# Editing a minibinder against a bacterial complex I intermediate-associated protein 30 domain

The target is a bacterial NADH:ubiquinone oxidoreductase intermediate-associated protein 30 domain-containing protein.

Target sequence: MEAKAVYDFSENASLRNWRVIDDGVMGGISQGSLRINFEGHGVFSGYVSLENYGGFSSIRYNTKPINVSGYDYISIRVYGDNKDYQLRIKSDYYDKHVYSKSFFVKNEWQEISIPLGQMKPQFRGRMLRMKNFNDKSIVEIGILIGNKVEENFTLFIDSISLK

Starting minibinder sequence: MKKTEDEIIDEIIKEIIDAFEEFKKGEITEDELESVEDNIEIIKDQFKKKGFDAEKFEKKLEEKIKKMEQ

Structure prediction before any mutation:
């Protein structure tokens, strides 16, 4: 089964549909950034602070609805820093909840495939009593770091696909 | 001078409600409001570690949000 490209970072790739969303609305001071390096990789990096009930940094990608029918996995090719990250997806622009699953990224290039059916609905830090992801489309993909510690982080991202 | 558990809970709830009001006024974006949901997760975790009643916080917050949405 052929992989379906969702997003591929490159030297000429636009970040216009990506946003960095940190914990600052309530006074947190974590700082994340997203850039593209010369090798055509996204670089999500920064610092997570626990001050003022903060403790996370995230990036989010909005897209036209991507049909996921016939695919079992969302895959990301990444090079990490031996830390946990969360993958998050939204099925509808107007949903209040996201679907999430944590994954660990070693200090090496790897492809991490997350079963779509294992992504759990979450709202306000509470796992909802709802089915795991079982929708036909995705409209937003996010990556968040929030490990309950103060830390610097760096995650290199080559591509996101469906398999 | 030390704040009580109830005072801390009420202050944090006010900050969260203020963020919802800012969103209604167009002062913050939907993404920014949604990021407050991640602060709520962190707050609940910190309350549990301090021995505060995270469930009381959740119930009070839900009541305030419901009133605001009426």
């Amino acid at each position: 089964m052929e992989a379906k490209a969702v997003y591929d970072f490159s030297e000429n790739a636009s970040l216009r549909n990506w946003r960095v969303i940190d914990d600052g609305v309530m006074g947190g001071i974590s700082q994340g950034s997203l850039r593209i390096n010369f090798e055509g990789h996204g670089v999500f990096s920064g610092y997570v602070s626990l001050e003022n009930y903060g403790g996370f940094s995230s990036i989010r990608y909005n897209t036209k609805p991507i049909n996921v029918s016939g695919y079992d996995y969302i895959s990301i090719r990444v090079y990490g820093d031996n830390k946990d990250y969360q993958l998050r997806i939204k099925s509808d622009y107007y949903d209040k909840h996201v679907y999430s699953k944590s994954f660990f990224v070693k200090n090496e290039w790897q492809e991490i495939s997350i079963p779509l059916g294992q992504m759990k609905p979450q709202f306000r830090g509470r796992m909802l009593r709802m089915k795991n992801f079982n929708d036909k489309s995705i409209v937003e993909i996010g990556i968040l770091i929030g490990n309950k510690v103060e830390e610097n982080f760096t995650l290199f991202i080559d591509s996101i696909s469906l398999k | 001078m030390k704040k009580t558990e109830d005072e801390i809970i009420d202050e944090i709830i006010k900050e969260i409600i203020d963020a919802f009001e800012e969103f209604k006024k167009g002062e913050i974006t939907e993404d920014e409001l949604e990021s407050v949901e991640d602060n709520i997760e962190i707050i609940k975790d910190q309350f549990k570690k301090k021995g505060f009643d995270a469930e009381k916080f959740e119930k009070k917050l839900e009541e305030k949000i419901k009133k605001m949405e009426q």

All structures and binding changes here come from a model's predictions and scoring, with nothing measured at the bench.

## 1. Asp31Tyr + Lys44Gln

Asp31Tyr + Lys44Gln ranks lower than the starting design, which remains the reference, meaning the best design so far. In binder helix 2, Asp31 forms salt bridges with target Arg19 and Arg60. Tyrosine rests against target Arg19 and Asn62 but makes neither bridge, which may cost more than it saves in repulsion from target Glu140. Binder Lys44 only grazes the target's Arg124 to Arg126 loop, and glutamine grazes just Arg124. The lost acid is the likelier culprit, though the edits are not separated.

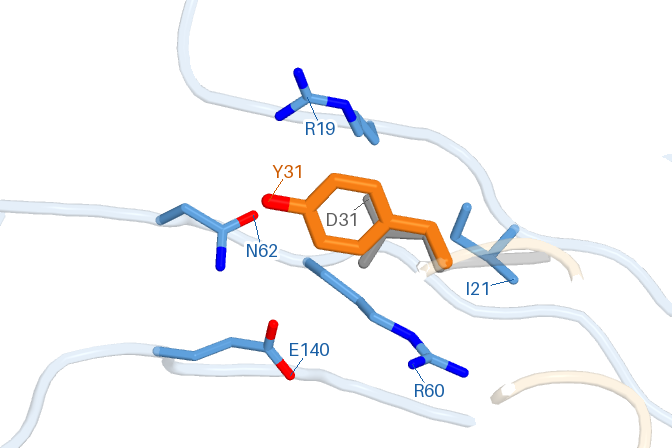
Asp31Tyr, with the old side chain in gray, the new one in orange, and target Arg19, Ile21, Arg60, Asn62 and Glu140 in blue. Each close-up shows one of several predicted models, with close polar atoms joined by dashes; the text goes by what most predictions agree on, which may be fewer bonds.

## 2. Phe20Tyr + Glu58Gln

With Phe20Tyr + Glu58Gln, predicted binding is improved, and both edits enter the reference. Phe20, in binder helix 1, hardly reaches target Arg124, whereas tyrosine, with its added hydroxyl, lies against it and forms a hydrogen bond. In helix 3, Glu58 has only marginal contact with target Arg126, while Gln58 sits against that arginine and hydrogen bonds to the Arg124 backbone. An amide can donate a hydrogen bond where a carboxylate cannot, which may suit this loop. Either edit could account for the gain.

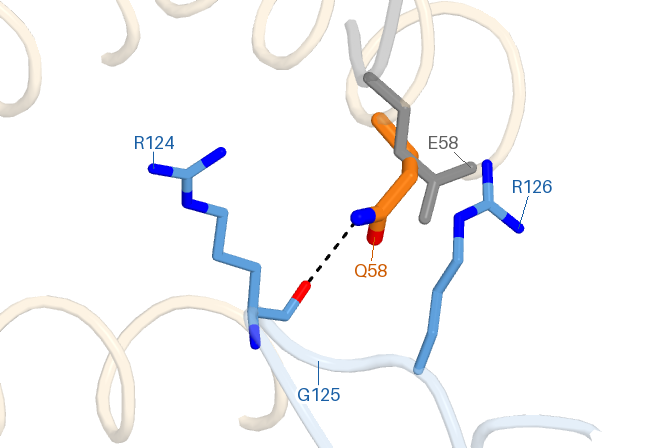
Glu58Gln beside target Arg124, Gly125 and Arg126.

## 3. Glu62Asp

Glu62Asp is predicted to be harmless but brings no gain, so it is not kept. Glu62, in binder helix 3, both lies along target Arg126 and forms a salt bridge with it. The shorter aspartate gives up the packing and keeps the bridge, suggesting that side chain length is negotiable here.

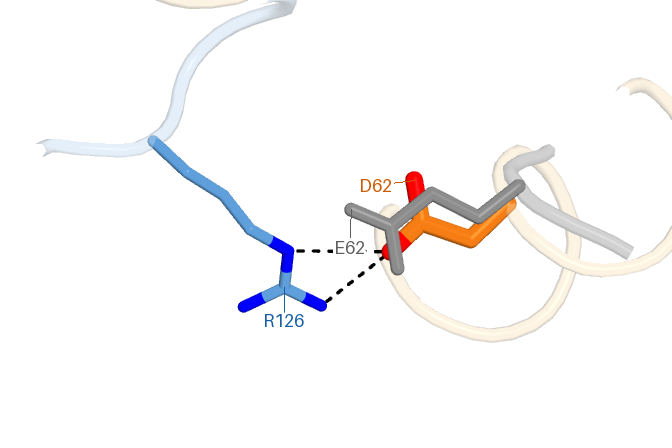
Glu62Asp next to target Arg126.

## 4. Ser35Ala + Gln58Glu

The Ser35Ala + Gln58Glu variant underperforms the reference in silico and is dropped. Ser35, in binder helix 2, rests on target Phe56, which alanine only brushes. Restoring the binder's Glu58 creates a salt bridge with target Arg126 but removes the hydrogen bond to the Arg124 backbone. That bond may be worth more than the charge pair, although the alanine could share the blame.

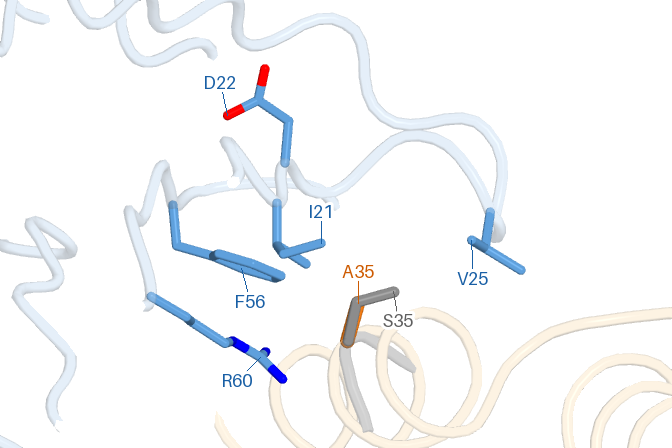
Ser35Ala among target Ile21, Asp22, Val25, Phe56 and Arg60.

## 5. Glu62Leu

Glu62Leu is inferior by the score, so the reference keeps its glutamate. Leucine makes contact with target Arg124 but abandons the salt bridge and packing with Arg126. Binder Glu37, Asp38 and Glu41 each lose a salt bridge as well. Since aspartate is tolerated at position 62 and leucine is not, the negative charge appears to be what counts.

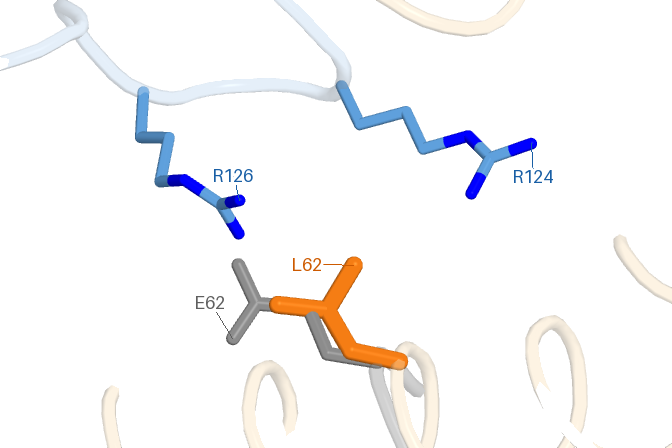
Glu62Leu with target Arg124 and Arg126.

## 6. Ala19Asn

Ala19Asn ranks higher and becomes the reference. Alanine at this helix 1 position has no consistent contact with the target, and the longer, polar asparagine just reaches target Val25 and Met26. Elsewhere, binder Ile42 gains contact with target Gly54, and contacts around target Tyr53 are reshuffled. The gain belongs to this single edit, but such light contacts do not really explain it.

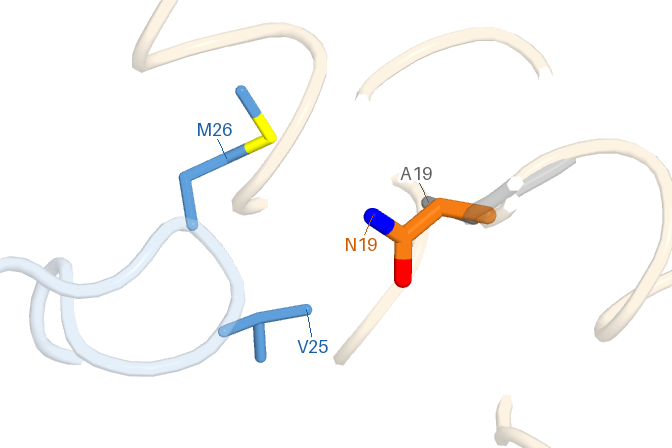
Ala19Asn near target Val25 and Met26.

## 7. Ile40Trp + Gln46Thr

Predicted binding is sharply reduced by Ile40Trp + Gln46Thr, and neither helix 2 edit is retained. Binder Gln46 hydrogen bonds to the backbone of target Leu50 and Gly54. Threonine still touches target Tyr53 but loses both bonds, probably because it is too short. Binder Ile40 fits against target Arg124 and Gly125, while the much bulkier tryptophan keeps only Arg124. Lost backbone bonds, crowding or both could explain the drop.

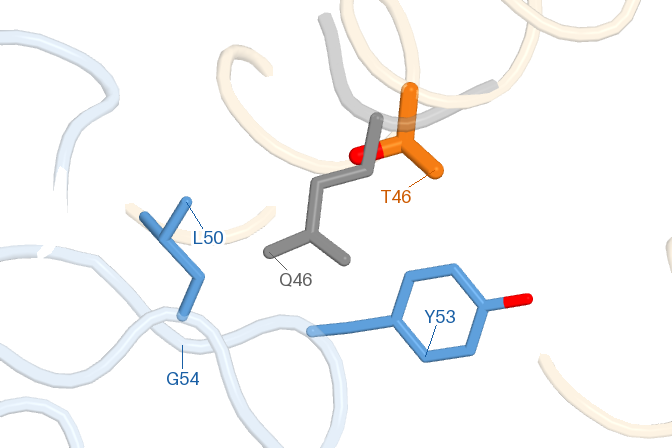
Gln46Thr alongside target Leu50, Tyr53 and Gly54.

## 8. Asp45Phe + Lys59Asp

Asp45Phe + Lys59Asp leaves predicted binding essentially unchanged, and the reference stands. At position 45 of binder helix 2, phenylalanine leans on target Lys148 just as aspartate does. In helix 3, Asp59 forms a salt bridge with target Arg126, which Lys59 only skims. Binder Ile42 and Lys49 lose contacts with target Lys148, so gains and losses may cancel.

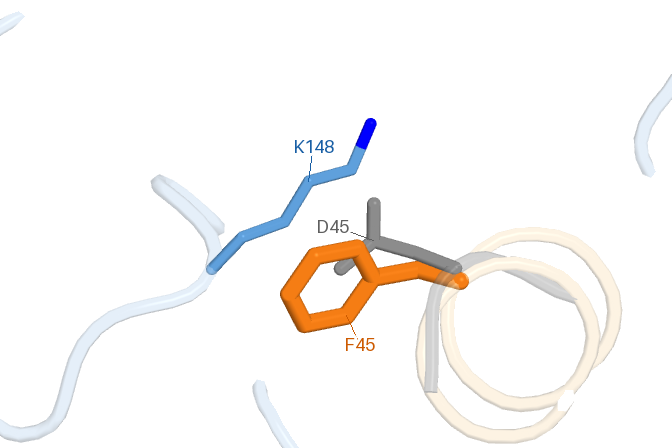
Asp45Phe beside target Lys148.

## 9. Tyr20Asp + Glu32Phe + Phe47Met + Ile65Tyr

The combination Tyr20Asp + Glu32Phe + Phe47Met + Ile65Tyr ranks far lower and is discarded. In the reference, binder Tyr20 and Ile65 both engage target Arg124, Glu32 rests on target Val25, and Phe47 meets target Tyr53. The variant cannot be placed reliably on the target, so there are no new contacts to interpret. Altering all three helices may disturb the binder's own packing as well as its interface, and no one edit can be blamed.

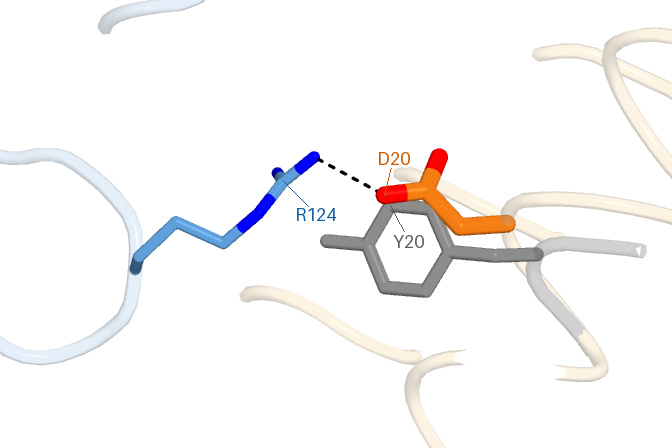
Tyr20Asp shown with target Arg124.

## 10. Ile12Arg

Ile12Arg scores about level with the reference and is not adopted. Ile12, in binder helix 1, contacts target Tyr53, and arginine does too. Its long side chain can lie against an aromatic ring despite the charged tip, which may be why it can stand in for isoleucine.

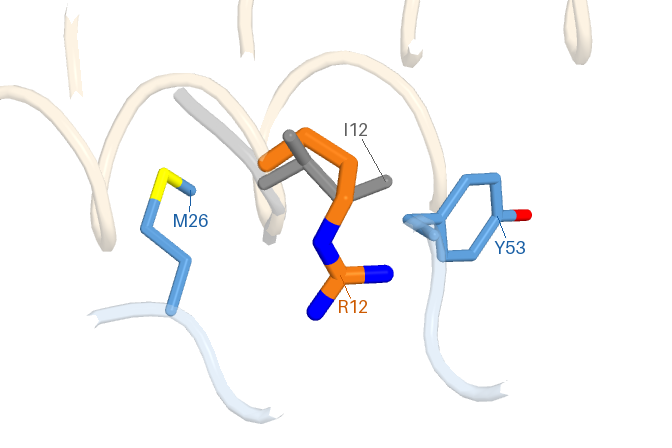
Ile12Arg with target Met26 and Tyr53.

## 11. Ile16Tyr

In silico, Ile16Tyr neither outperforms nor underperforms the reference, so isoleucine stays. This helix 1 position trades nonpolar contact with target Met26 for a hydrogen bond to target Arg124. Meanwhile, binder Tyr20 loses its own hydrogen bond and packing with that arginine. The two tyrosines seem to compete for one partner, so the new bond merely replaces an old one.

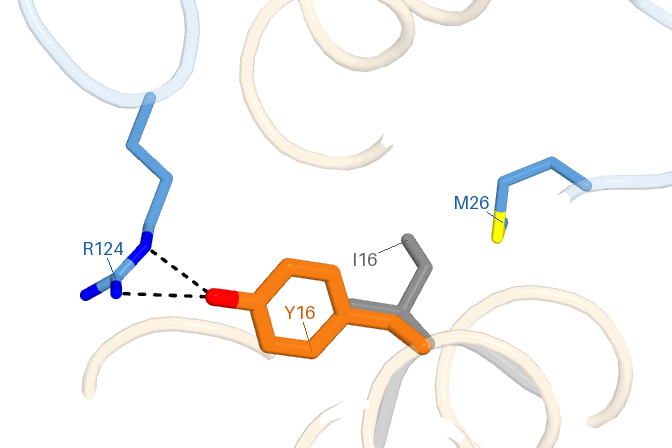
Ile16Tyr with target Met26 and Arg124.

## 12. Ser35Ala + Ile40Val + Ile42Tyr + Asp45Phe

Ser35Ala + Ile40Val + Ile42Tyr + Asp45Phe is superior by the score, and all four helix 2 edits carry forward. Binder Ile42 touches target Gly54, Gly55 and Lys148. Tyrosine keeps these contacts, extends to target Phe56 and Gly146, and hydrogen bonds to the Gly146 backbone. Glycines leave the main chain exposed, offering a good surface for a flat ring with a polar tip.

The other edited positions keep their target partners: Ala35 stays in light contact around Phe56, Val40 sits against Arg124 and Gly125, and Phe45 against Lys148. Binder Asp31 and Glu37 each lose a salt bridge. Tyr42 is the most plausible source of the gain, but no variant tests it alone.

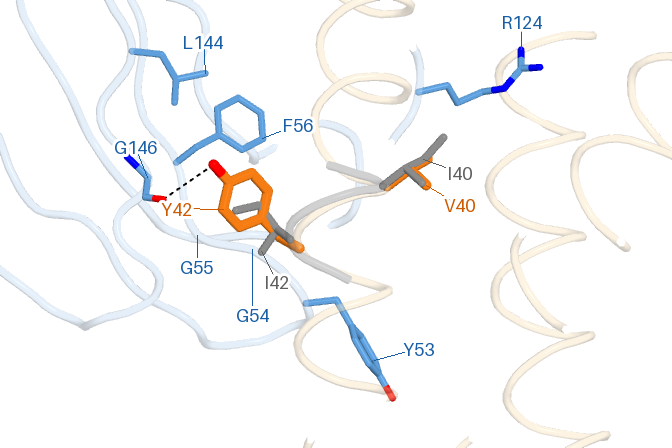
Ile42Tyr and Ile40Val with target Tyr53, Gly54, Gly55, Phe56, Arg124, Leu144 and Gly146.

## 13. Glu34Leu

Predicted binding is about the same after Glu34Leu, and the edit is left out. Glu34, in binder helix 2, forms salt bridges with target Arg60 and Lys90 but also sits near target Glu140. Leucine simply rests against Arg60. Relief from repulsion, together with the new packing, may make up for the lost bridges.

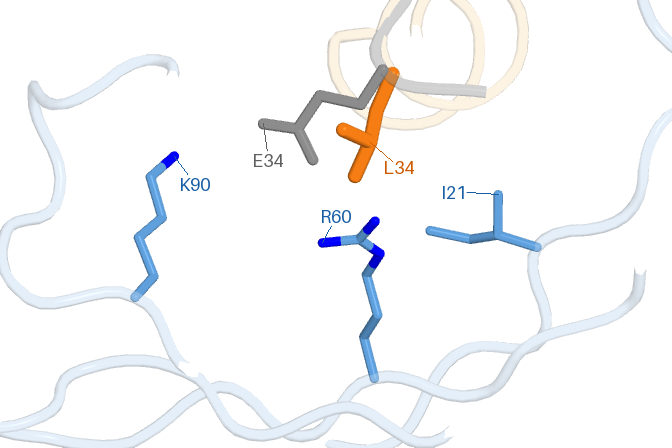
Glu34Leu near target Ile21, Arg60 and Lys90.

## 14. Glu15Met

Glu15Met is predicted to be neutral, so the reference does not change. At this helix 1 position, both side chains lie against target Met26, and no other contacts shift. The interaction probably relies on the side chain's hydrocarbon stem more than on its charge.

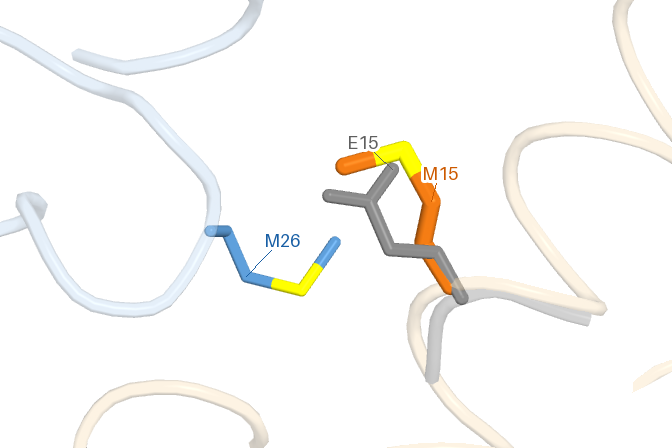
Glu15Met next to target Met26.

## 15. Ile43Val

Ile43Val ranks alongside the reference and is not carried forward. Ile43, in binder helix 2, sits against target Tyr53, which valine, one carbon smaller, scarcely reaches. Binder Ile12, Gln46 and Phe47 also contact that ring, which may make the loss easy to absorb.

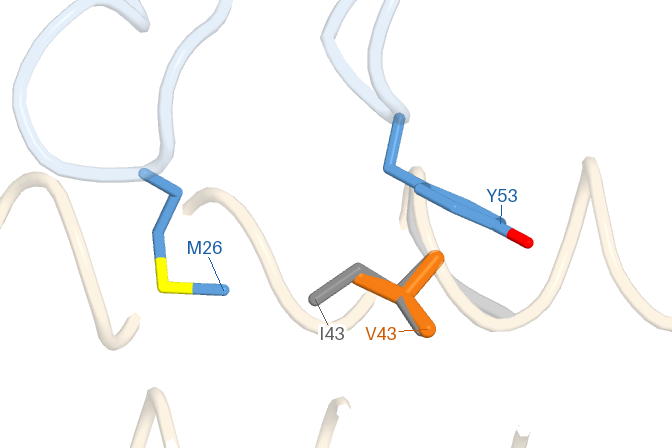
Ile43Val with target Met26 and Tyr53.

## 16. Glu32Arg + Ala35Arg + Tyr42Ile + Gln46Arg

Glu32Arg + Ala35Arg + Tyr42Ile + Gln46Arg is predicted to be very harmful and is rejected. No trustworthy binding arrangement emerges, so only the old contacts offer clues. The edits remove the binder side chains that hydrogen bond to the backbone of target Gly146 and Leu50, namely Tyr42 and Gln46. They also add three arginines to a helix facing a largely basic surface, including one in place of the small Ala35 near target Arg60. Repulsion, crowding and lost bonds are all plausible and cannot be told apart.

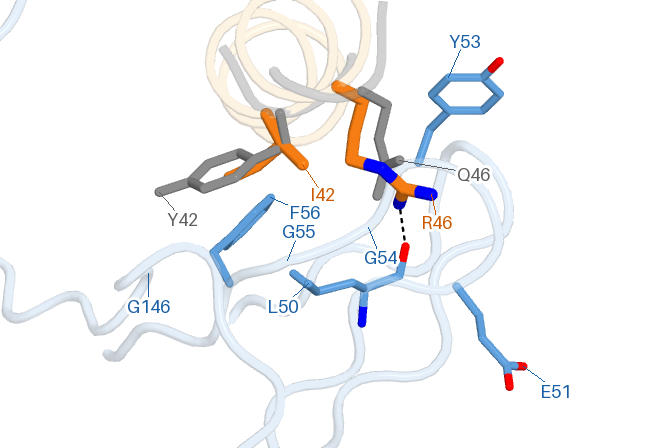
Tyr42Ile and Gln46Arg with target Leu50, Glu51, Tyr53, Gly54, Gly55, Phe56 and Gly146.

## 17. Glu15Lys + Glu37Asp

The score hardly moves with Glu15Lys + Glu37Asp, and neither edit is kept. Binder Lys15 preserves the contact with target Met26 and adds a hydrogen bond to its backbone. In helix 2, Asp37 touches target Phe123 and Arg124 as glutamate does, and adds a salt bridge to Arg124. Binder Glu32 loses contact with target Val25, but it is unclear why the extra polar contacts bring no net benefit.

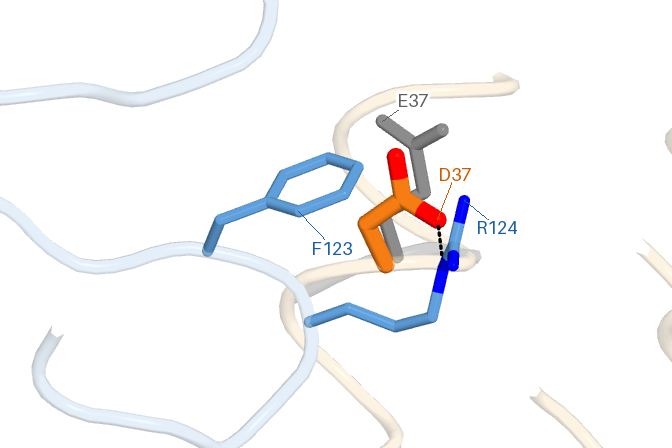
Glu37Asp beside target Phe123 and Arg124.

## 18. Leu61Ile

Leu61Ile leaves predicted binding unchanged, so leucine remains. Leu61, in binder helix 3, has only glancing contact with target Arg124, and isoleucine settles more fully against it. With that arginine already contacted by several binder residues, a little more nonpolar packing apparently adds little.

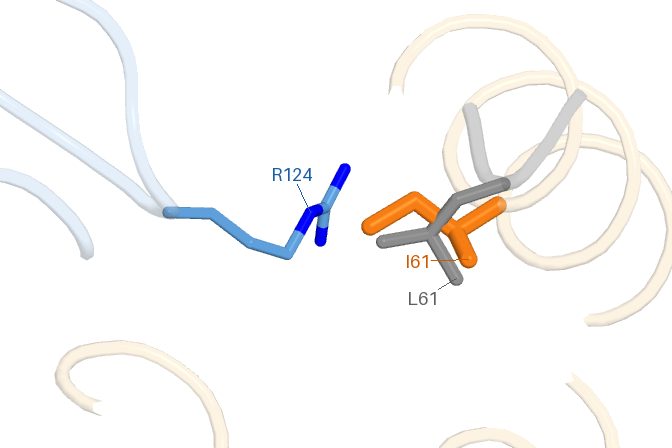
Leu61Ile near target Arg124.

## The final design and what the target wants

The best design is variant 12, which ranks far higher than the start and carries Ala19Asn + Phe20Tyr + Ser35Ala + Ile40Val + Ile42Tyr + Asp45Phe + Glu58Gln. Its interface is predicted with confidence.

Final sequence: MKKTEDEIIDEIIKEIIDNYEEFKKGEITEDELEAVEDNVEYIKFQFKKKGFDAEKFQKKLEEKIKKMEQ

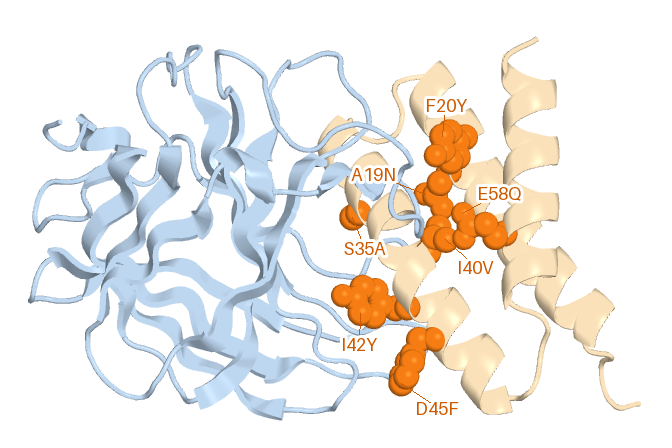
The final complex, with the target in pale blue, the binder in pale orange and side chains that differ from the start as orange spheres.

The predictions favor a binder whose side chains hydrogen bond to the backbone of the target's loops. Binder Tyr42 covers target Gly54 to Phe56 and bonds to Gly146, binder Gln46 reaches target Leu50, and binder Gln58 reaches target Arg124, which binder Tyr20 also engages. These preferences are inferred from combined edits. Single edits support asparagine at binder position 19, for unclear reasons, and an acid of either length at position 62, facing target Arg126.

Helix 2 carries most of the modelled interface. The favored designs keep Asp31 and Asp38 opposite the target's arginines, a small residue at 35 and a modest aliphatic one at 40. Binder positions 12, 15, 16, 34, 37, 43, 45 and 61 accept the replacements tried, and an extra salt bridge is no guarantee of improved predicted binding.

The predictions argue against trading the acid at 62, and probably the one at 31, for a nonpolar or aromatic side chain. With less certainty about individual edits, they also disfavor bulk at 40, replacing Gln46, adding arginines along helix 2, and changing contact residues on all three helices at once.